# Minibinder variants against an L,D-TPase catalytic domain-containing protein

The target is an L,D-TPase catalytic domain-containing protein from Cystobacterineae.

Target sequence: MKTLLACGVLLASLCAHAEDRVAAARKRQTAGLVQTFKAAGLSWPPEELYLRAFKVERELEVWAGRPGQPLVKVRTFPVCAASGDVGPKRAQGDLQVPEGFYTVDLFNPKSAYHLSMRVSYPNALDRKLGAAQPGGDIYIHGDCVSIGCLAIEDGPIEELYVMVSEARARMGRDVPVHLFPRRLDAAGLAALEALSGVTDARKAFWRGLEPGYRLFEESRRPPKVKVDDSASAYVVSPAPQARAR

Starting binder sequence: MDIYLMRDGNTRTLVFRVRTRREAERLARDFRRFLRRQGVRGVLGSRIRRFGDAWDLFVIFRNRSVARRVVRLLPRFLRENPQYARGFALKFA

Backbone model:
């Protein structure tokens, strides 16, 4: 009898503690998000979500839609802090935000930076091209400080965390997040390649990212991405077509 | 001035946010001198970066053990250098 009461009280206490930030964020954000998604012609919770970030522009875009359909942009968050310059992360302590194709692979409801979500750095290409210790612990988080994370402040991180966690649950897979040095239209790629000290390897890497930007611009569908081990590069191709009928 | 302790793989980084580049440079010299006097080893380096209208000083430590020792020494550093003590907020992961 005392043991059953202790278990009941423990479960209730754990539920109460689990509600602190995430439950509060849902309470504060859901009504506005329902209206935002409705205005975009979309249901809540999200059926599909896709994130893109641009380091030079300091923007994190949120795209949403129905599976297999062109996505619409439902939010752009300013990134208030991102350490480093253009160029991929290759080593622990290099202070770089990663560039490449990732997912949100962990949710942290008790971050020292309010709420945070982990980016899946290092991926297979980063491990191939990076140092023996490539680093890790790359998050999208609140507050405004970074040594390689994307910081978007506490209000915006609540909104994003609710969207991504609800989308992940509904999609049954990790939400993709693609990190670019900047928008990779022709002018943007040319500007990167003109920077002093840029190596041929760096230019080749950015040219490998470009189809990820361009194919999404053309179709509003997240492209398919693989790593070619022999070429040590990304292979980016159009999203799978819906069955023609 | 805000101070953050952040993680990247095995490394740990203290980030100091100050108003000007000159203040960041001065802080970097004073802090490095202090750590040397305390016999702290495993400081991998430092960087200074602009952050909007402010400047961030990054001090990179080899591992958690070095960083813990440095964090324990911060109160002494601030007592010896009271010009850096005003308006401190300390955040840890």

All structures and binding outcomes described here come from a structure prediction model and have not been measured.

## Thr11Asp and Phe58Tyr

Mutating the starting binder, the initial template, with Thr11Asp and Phe58Tyr decreases predicted affinity. Binder Thr11 rests against target Gln92, and binder Phe58 against target Leu95 and Ile147. The model cannot place the variant reliably, so its contacts are unknown and neither mutation can be singled out.

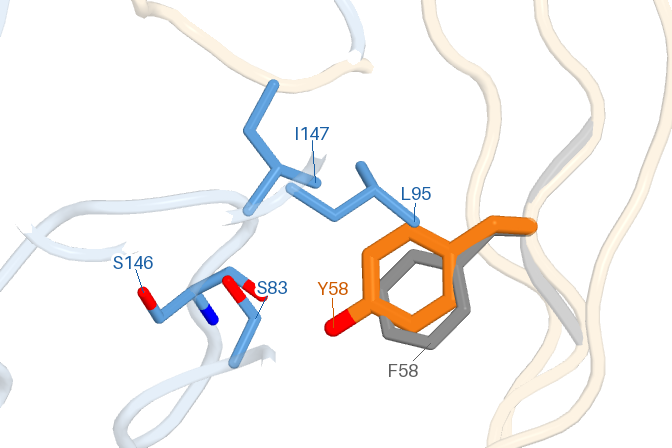
Phe58Tyr overlaid on the template's pose, with the old side chain gray, the new one orange and target Ser83, Leu95, Ser146 and Ile147 blue. Here and below, any dashes link polar atoms that lie close in one sampled model; the text follows the consensus of the predictions, so the two can differ.

## Met6Ile and Ile60Lys

The Met6Ile and Ile60Lys variant is less likely to bind, by the model, and has no dependable docking. Binder Met6 ordinarily lies among target Tyr113, Val145, Ser146 and Ile147, while binder Ile60 meets target Leu95. Branched isoleucine may fit less well than flexible methionine, or lysine's charge may be costly beside leucine.

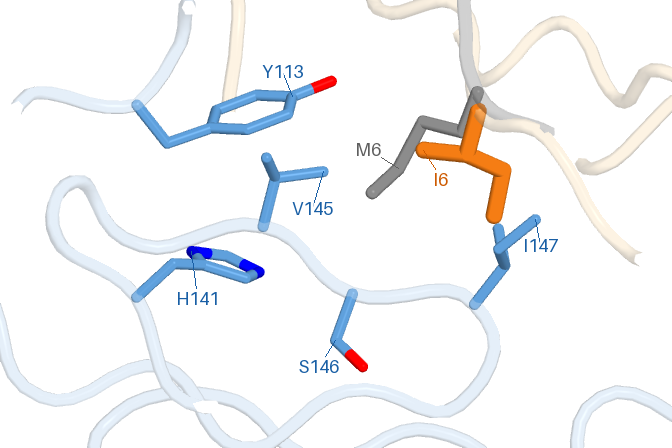
Met6Ile overlaid on the template's pose, with target Tyr113, His141, Val145, Ser146 and Ile147.

## Asn10Asp and Phe58Tyr

Asn10Asp with Phe58Tyr is computed to be roughly neutral, and the template is kept. Binder loop residue 10 retains its backbone hydrogen bond to target Gln92. The tyrosine preserves packing with target Leu95 and Ile147 and adds Ser83. Its tolerance here suggests that Thr11Asp caused the loss in the first variant.

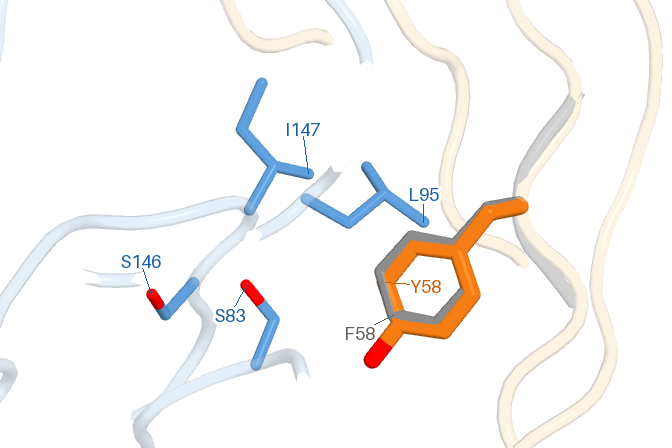
Phe58Tyr with target Ser83, Leu95, Ser146 and Ile147.

## Thr13Lys and Ala93Ile

With Thr13Lys and Ala93Ile, predicted affinity decreases. Binder Thr13, on strand 2, sits against target Ile147, whereas the binder's terminal Ala93 only grazes target Ala112. A long, charged lysine may suit the nonpolar Ile147 poorly, but the variant's placement is uncertain and either mutation could be responsible.

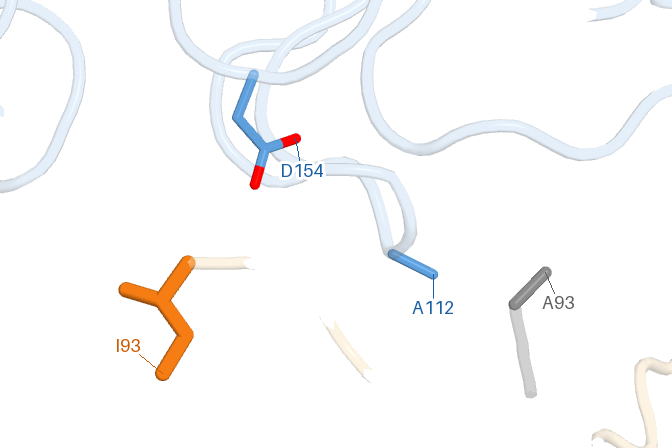
Ala93Ile superimposed on the template's pose, near target Ala112 and Asp154.

## Asp8Gly

Asp8Gly alone is computed to be unfavorable and leaves no reliable complex. Binder Asp8, on strand 1, forms a salt bridge with target Lys89, contacts Gln92 and hydrogen bonds to the backbone of Gly93 and Gly136. Glycine removes the side chain behind these interactions, which apparently outweigh any repulsion from nearby target Asp94.

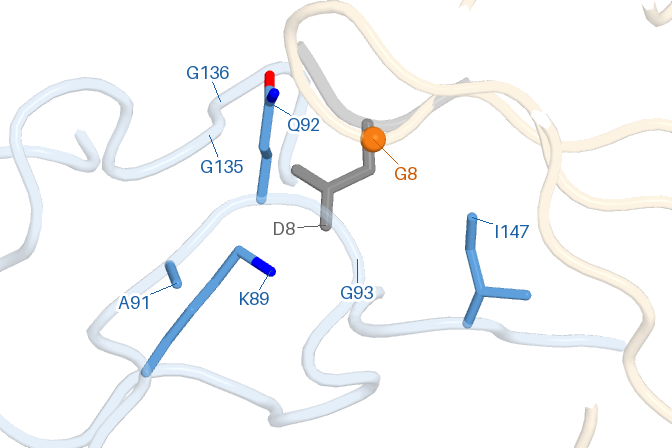
Asp8Gly overlaid on the template's pose, with target Lys89, Gln92, Gly93 and Gly136.

## Leu5Lys and Thr13Ser

Combining Leu5Lys with Thr13Ser lowers predicted affinity, and the model settles on no clear binding mode. Binder Leu5 has only marginal contact with target Tyr113. Serine lacks the methyl group that may help binder Thr13 fit against target Ile147, though the added lysine could also disturb binder strand 1.

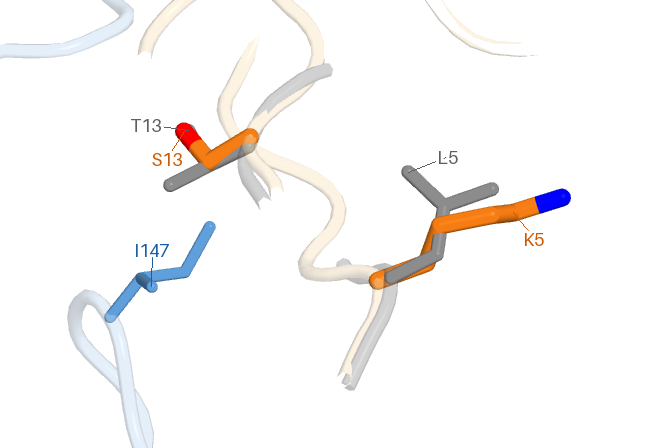
Leu5Lys and Thr13Ser superimposed on the template's pose, with target Ile147.

## Met6Tyr and Leu90Phe

A variant carrying Met6Tyr and Leu90Phe is less likely to bind, by the model, and cannot be positioned with confidence. Binder Leu90 has no consistent target contact. A rigid ring may not fit where methionine lies between target Tyr113 and Ile147, although neither replacement of binder Met6 has been tested alone.

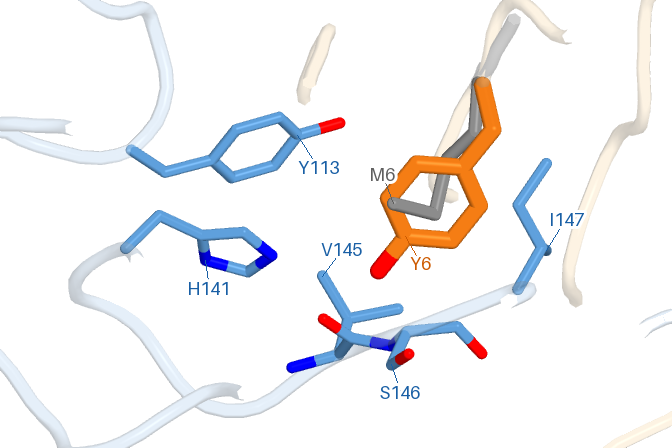
Met6Tyr overlaid on the template's pose, among target Tyr113, His141, Val145, Ser146 and Ile147.

## Leu5Trp and Phe51Thr

Leu5Trp and Phe51Thr leave predicted affinity about unchanged and are not retained. Tryptophan, like leucine, only brushes target Tyr113. On binder strand 3, Thr51 keeps the contact with target Ala81 but loses that with Cys144, suggesting that the ring is dispensable in this template.

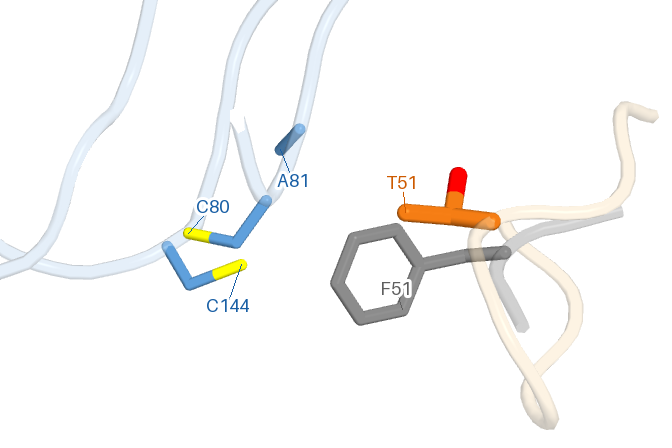
Phe51Thr with target Cys80, Ala81 and Cys144.

## Thr11Asn and Val15Ile

The pair Thr11Asn and Val15Ile is computed to be unfavorable, with no trustworthy bound structure. Both positions lie on binder strand 2, where Thr11 meets target Gln92 and Val15 meets target Val145. The loss fits a preference for threonine at position 11, but the larger isoleucine could also crowd the interface.

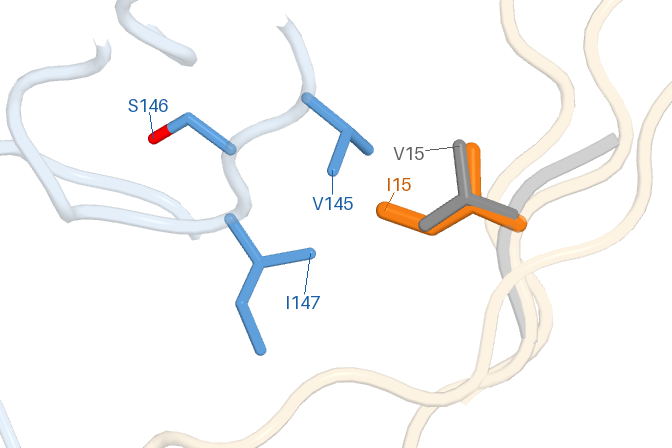
Val15Ile superimposed on the template's pose, beside target Val145, Ser146 and Ile147.

## Tyr4His and Arg49Gln

With Tyr4His and Arg49Gln, predicted affinity increases greatly, and this variant becomes the template. Binder His4 keeps tyrosine's contact with target Val145 and adds a hydrogen bond to target Tyr113. Binder Arg49 scarcely reaches target Gly84, whereas Gln49 hydrogen bonds to its backbone and lies against target Ser83.

Binder Phe51 also gains contact with target Cys80, and binder Lys91 with target Tyr113. The shorter polar side chains may let the sheet sit more snugly, though their separate contributions are unresolved.

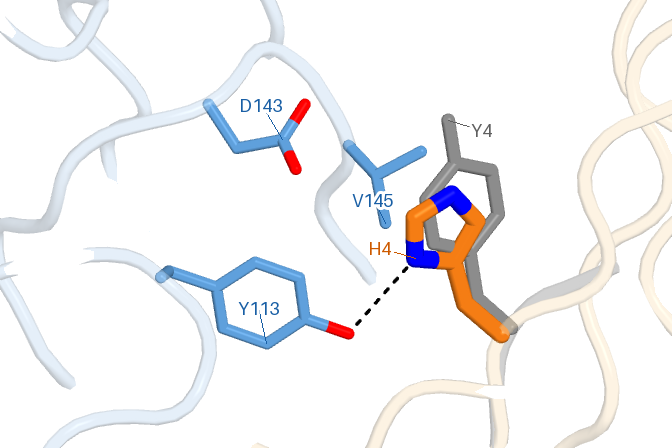
Tyr4His with target Tyr113, Asp143 and Val145.

## Phe92Ile

Phe92Ile makes the design more likely to bind, by the model, and is carried forward. On binder strand 5, phenylalanine skims target Ala112 and Tyr113, while isoleucine skims only Ala112. These faint contacts do not explain the gain.

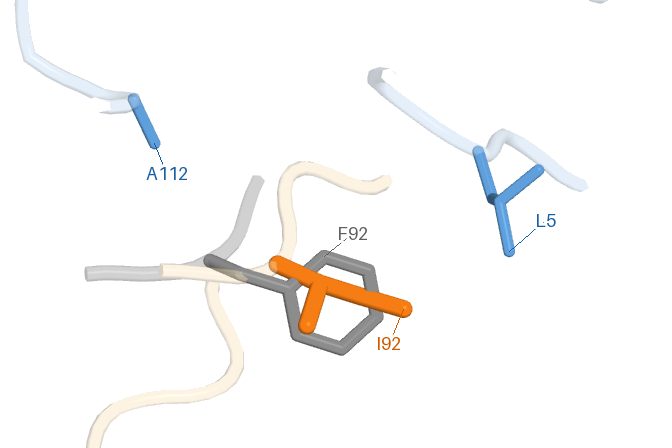
Phe92Ile near target Ala112.

## Gly52Arg and Ala89Arg

Together, Gly52Arg and Ala89Arg are computed to be favorable, and both enter the template. Neither original residue engages the target steadily. Binder Arg52, in a loop, now just reaches target Cys80, while binder Arg89 still lacks a stable partner. Elsewhere, binder Arg47 gains a salt bridge with target Asp85, so the benefit may be indirect.

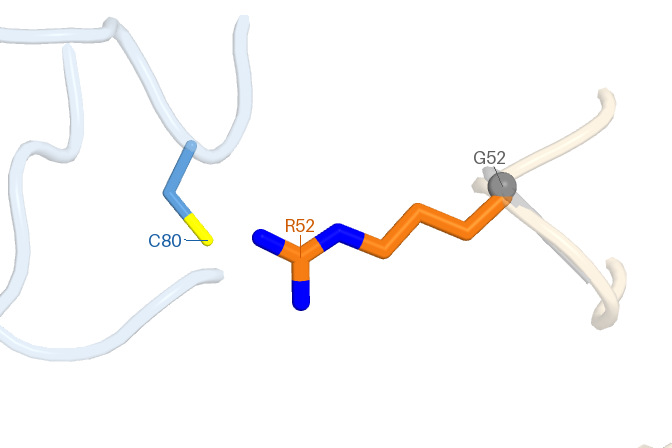
Gly52Arg near target Cys80.

## Asp8Ser

The single mutation Asp8Ser sharply decreases predicted affinity. Serine loses the salt bridge to target Lys89 and the hydrogen bonds to the target backbone, leaving only glancing contacts. Neighboring binder Arg7 also stops packing against target Asp137. Taken with Asp8Gly, this suggests that the site needs the carboxylate's charge and reach, which a hydroxyl cannot supply.

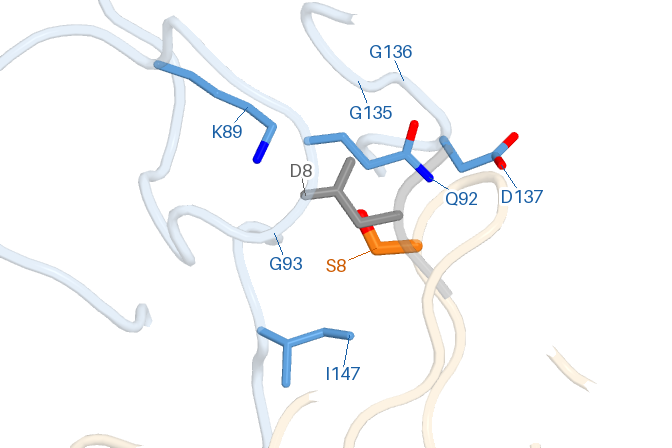
Asp8Ser with target Lys89, Gln92, Gly93, Gly136 and Asp137.

## Arg7Tyr and Gln49Glu

The Arg7Tyr and Gln49Glu variant is far less likely to bind, by the model, and its orientation is unresolved. Tyrosine cannot reproduce the salt bridge from binder Arg7 to target Asp137. Glutamate lacks the amide donor that binder Gln49 probably offers the backbone of target Gly84. Either change could account for the loss.

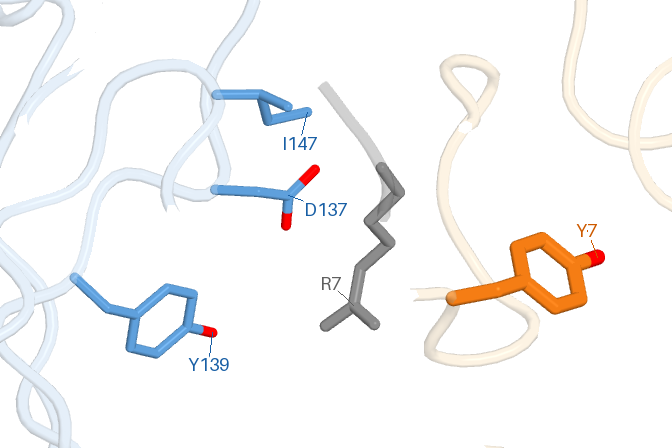
Arg7Tyr overlaid on the template's pose, with target Asp137, Tyr139 and Ile147.

## Phe88Trp and Lys91Ile

Introducing Phe88Trp and Lys91Ile increases predicted affinity, and the template takes both. Binder residue 88 makes no persistent target contact in either form. Binder Ile91 stays against target Tyr113 but gives up lysine's contact with Ala112 and salt bridge with Asp143. Binder His4 now also packs against Tyr113, while binder Arg47 loses its bridge to target Asp85. Better packing around target Tyr113 may outweigh the lost charge pairs, but neither mutation is isolated.

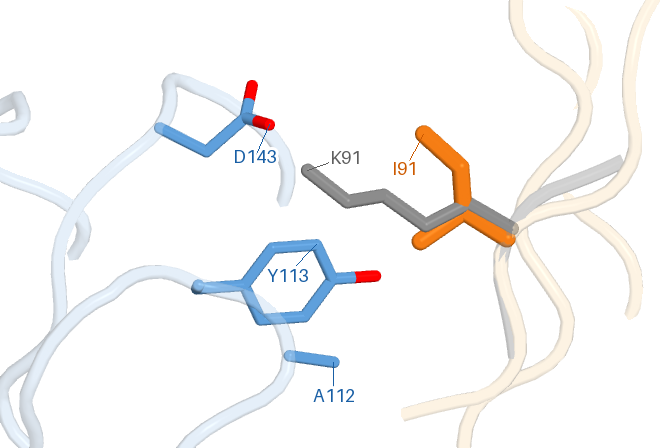
Lys91Ile with target Ala112, Tyr113 and Asp143.

## Val15Ala and Arg68Tyr

Val15Ala with Arg68Tyr is computed to be strongly unfavorable. Alanine hardly reaches target Val145, against which valine packs, and binder Ile91 loses target Tyr113. A new salt bridge from binder Arg52 to target Glu153 does not compensate. Binder residue 68, on helix 2, has no regular target contact before or after, so lost packing at position 15 is the likelier cause.

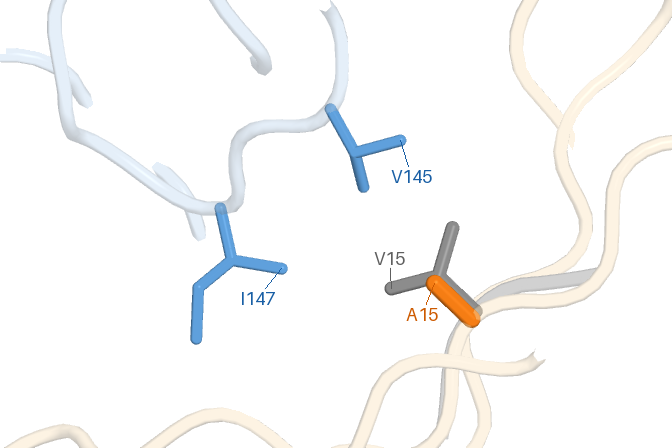
Val15Ala with target Val145 and Ile147.

## The best design and what the predictions favor

The best design carries Tyr4His, Arg49Gln, Gly52Arg, Phe88Trp, Ala89Arg, Lys91Ile and Phe92Ile. Its predicted affinity is far above that of the starting binder, and its interface is modelled with confidence.

Final binder sequence: MDIHLMRDGNTRTLVFRVRTRREAERLARDFRRFLRRQGVRGVLGSRIQRFRDAWDLFVIFRNRSVARRVVRLLPRFLRENPQYARGWRLIIA

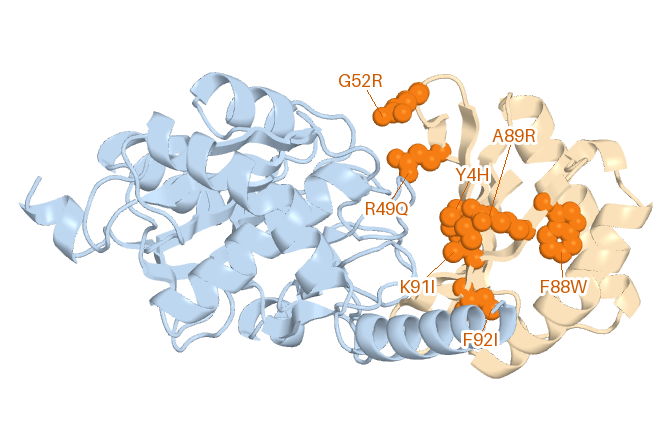
The final complex, with the target pale blue, the binder pale orange and side chains that differ from the start as orange spheres.

The predictions favor a binder sheet that covers the target's nonpolar side chains with closely fitted partners. Binder Met6, Thr13 and Val15 cover the target's Val145 to Ile147 stretch, binder Phe58 and Ile60 meet target Leu95, and binder Met6 and Ile91 meet target Tyr113. Position 58 appears to accept tyrosine as well.

Around this packing, the model favors specific polar groups. The clearest is binder Asp8, facing target Lys89 and the nearby backbone. Paired mutations also support binder His4 at target Tyr113, Gln49 at target Gly84, Arg7 at target Asp137 and Thr11 at target Gln92. Isoleucine is preferred to phenylalanine at binder position 92, for reasons the contacts do not reveal.

The predictions argue against trimming binder Asp8 and, less directly, against reshaping Met6, resizing Val15 or placing lysine against target Leu95 or Ile147. Salt bridges to target Asp85 and Asp143 appear expendable, whereas the one to target Lys89 is present in every favored design.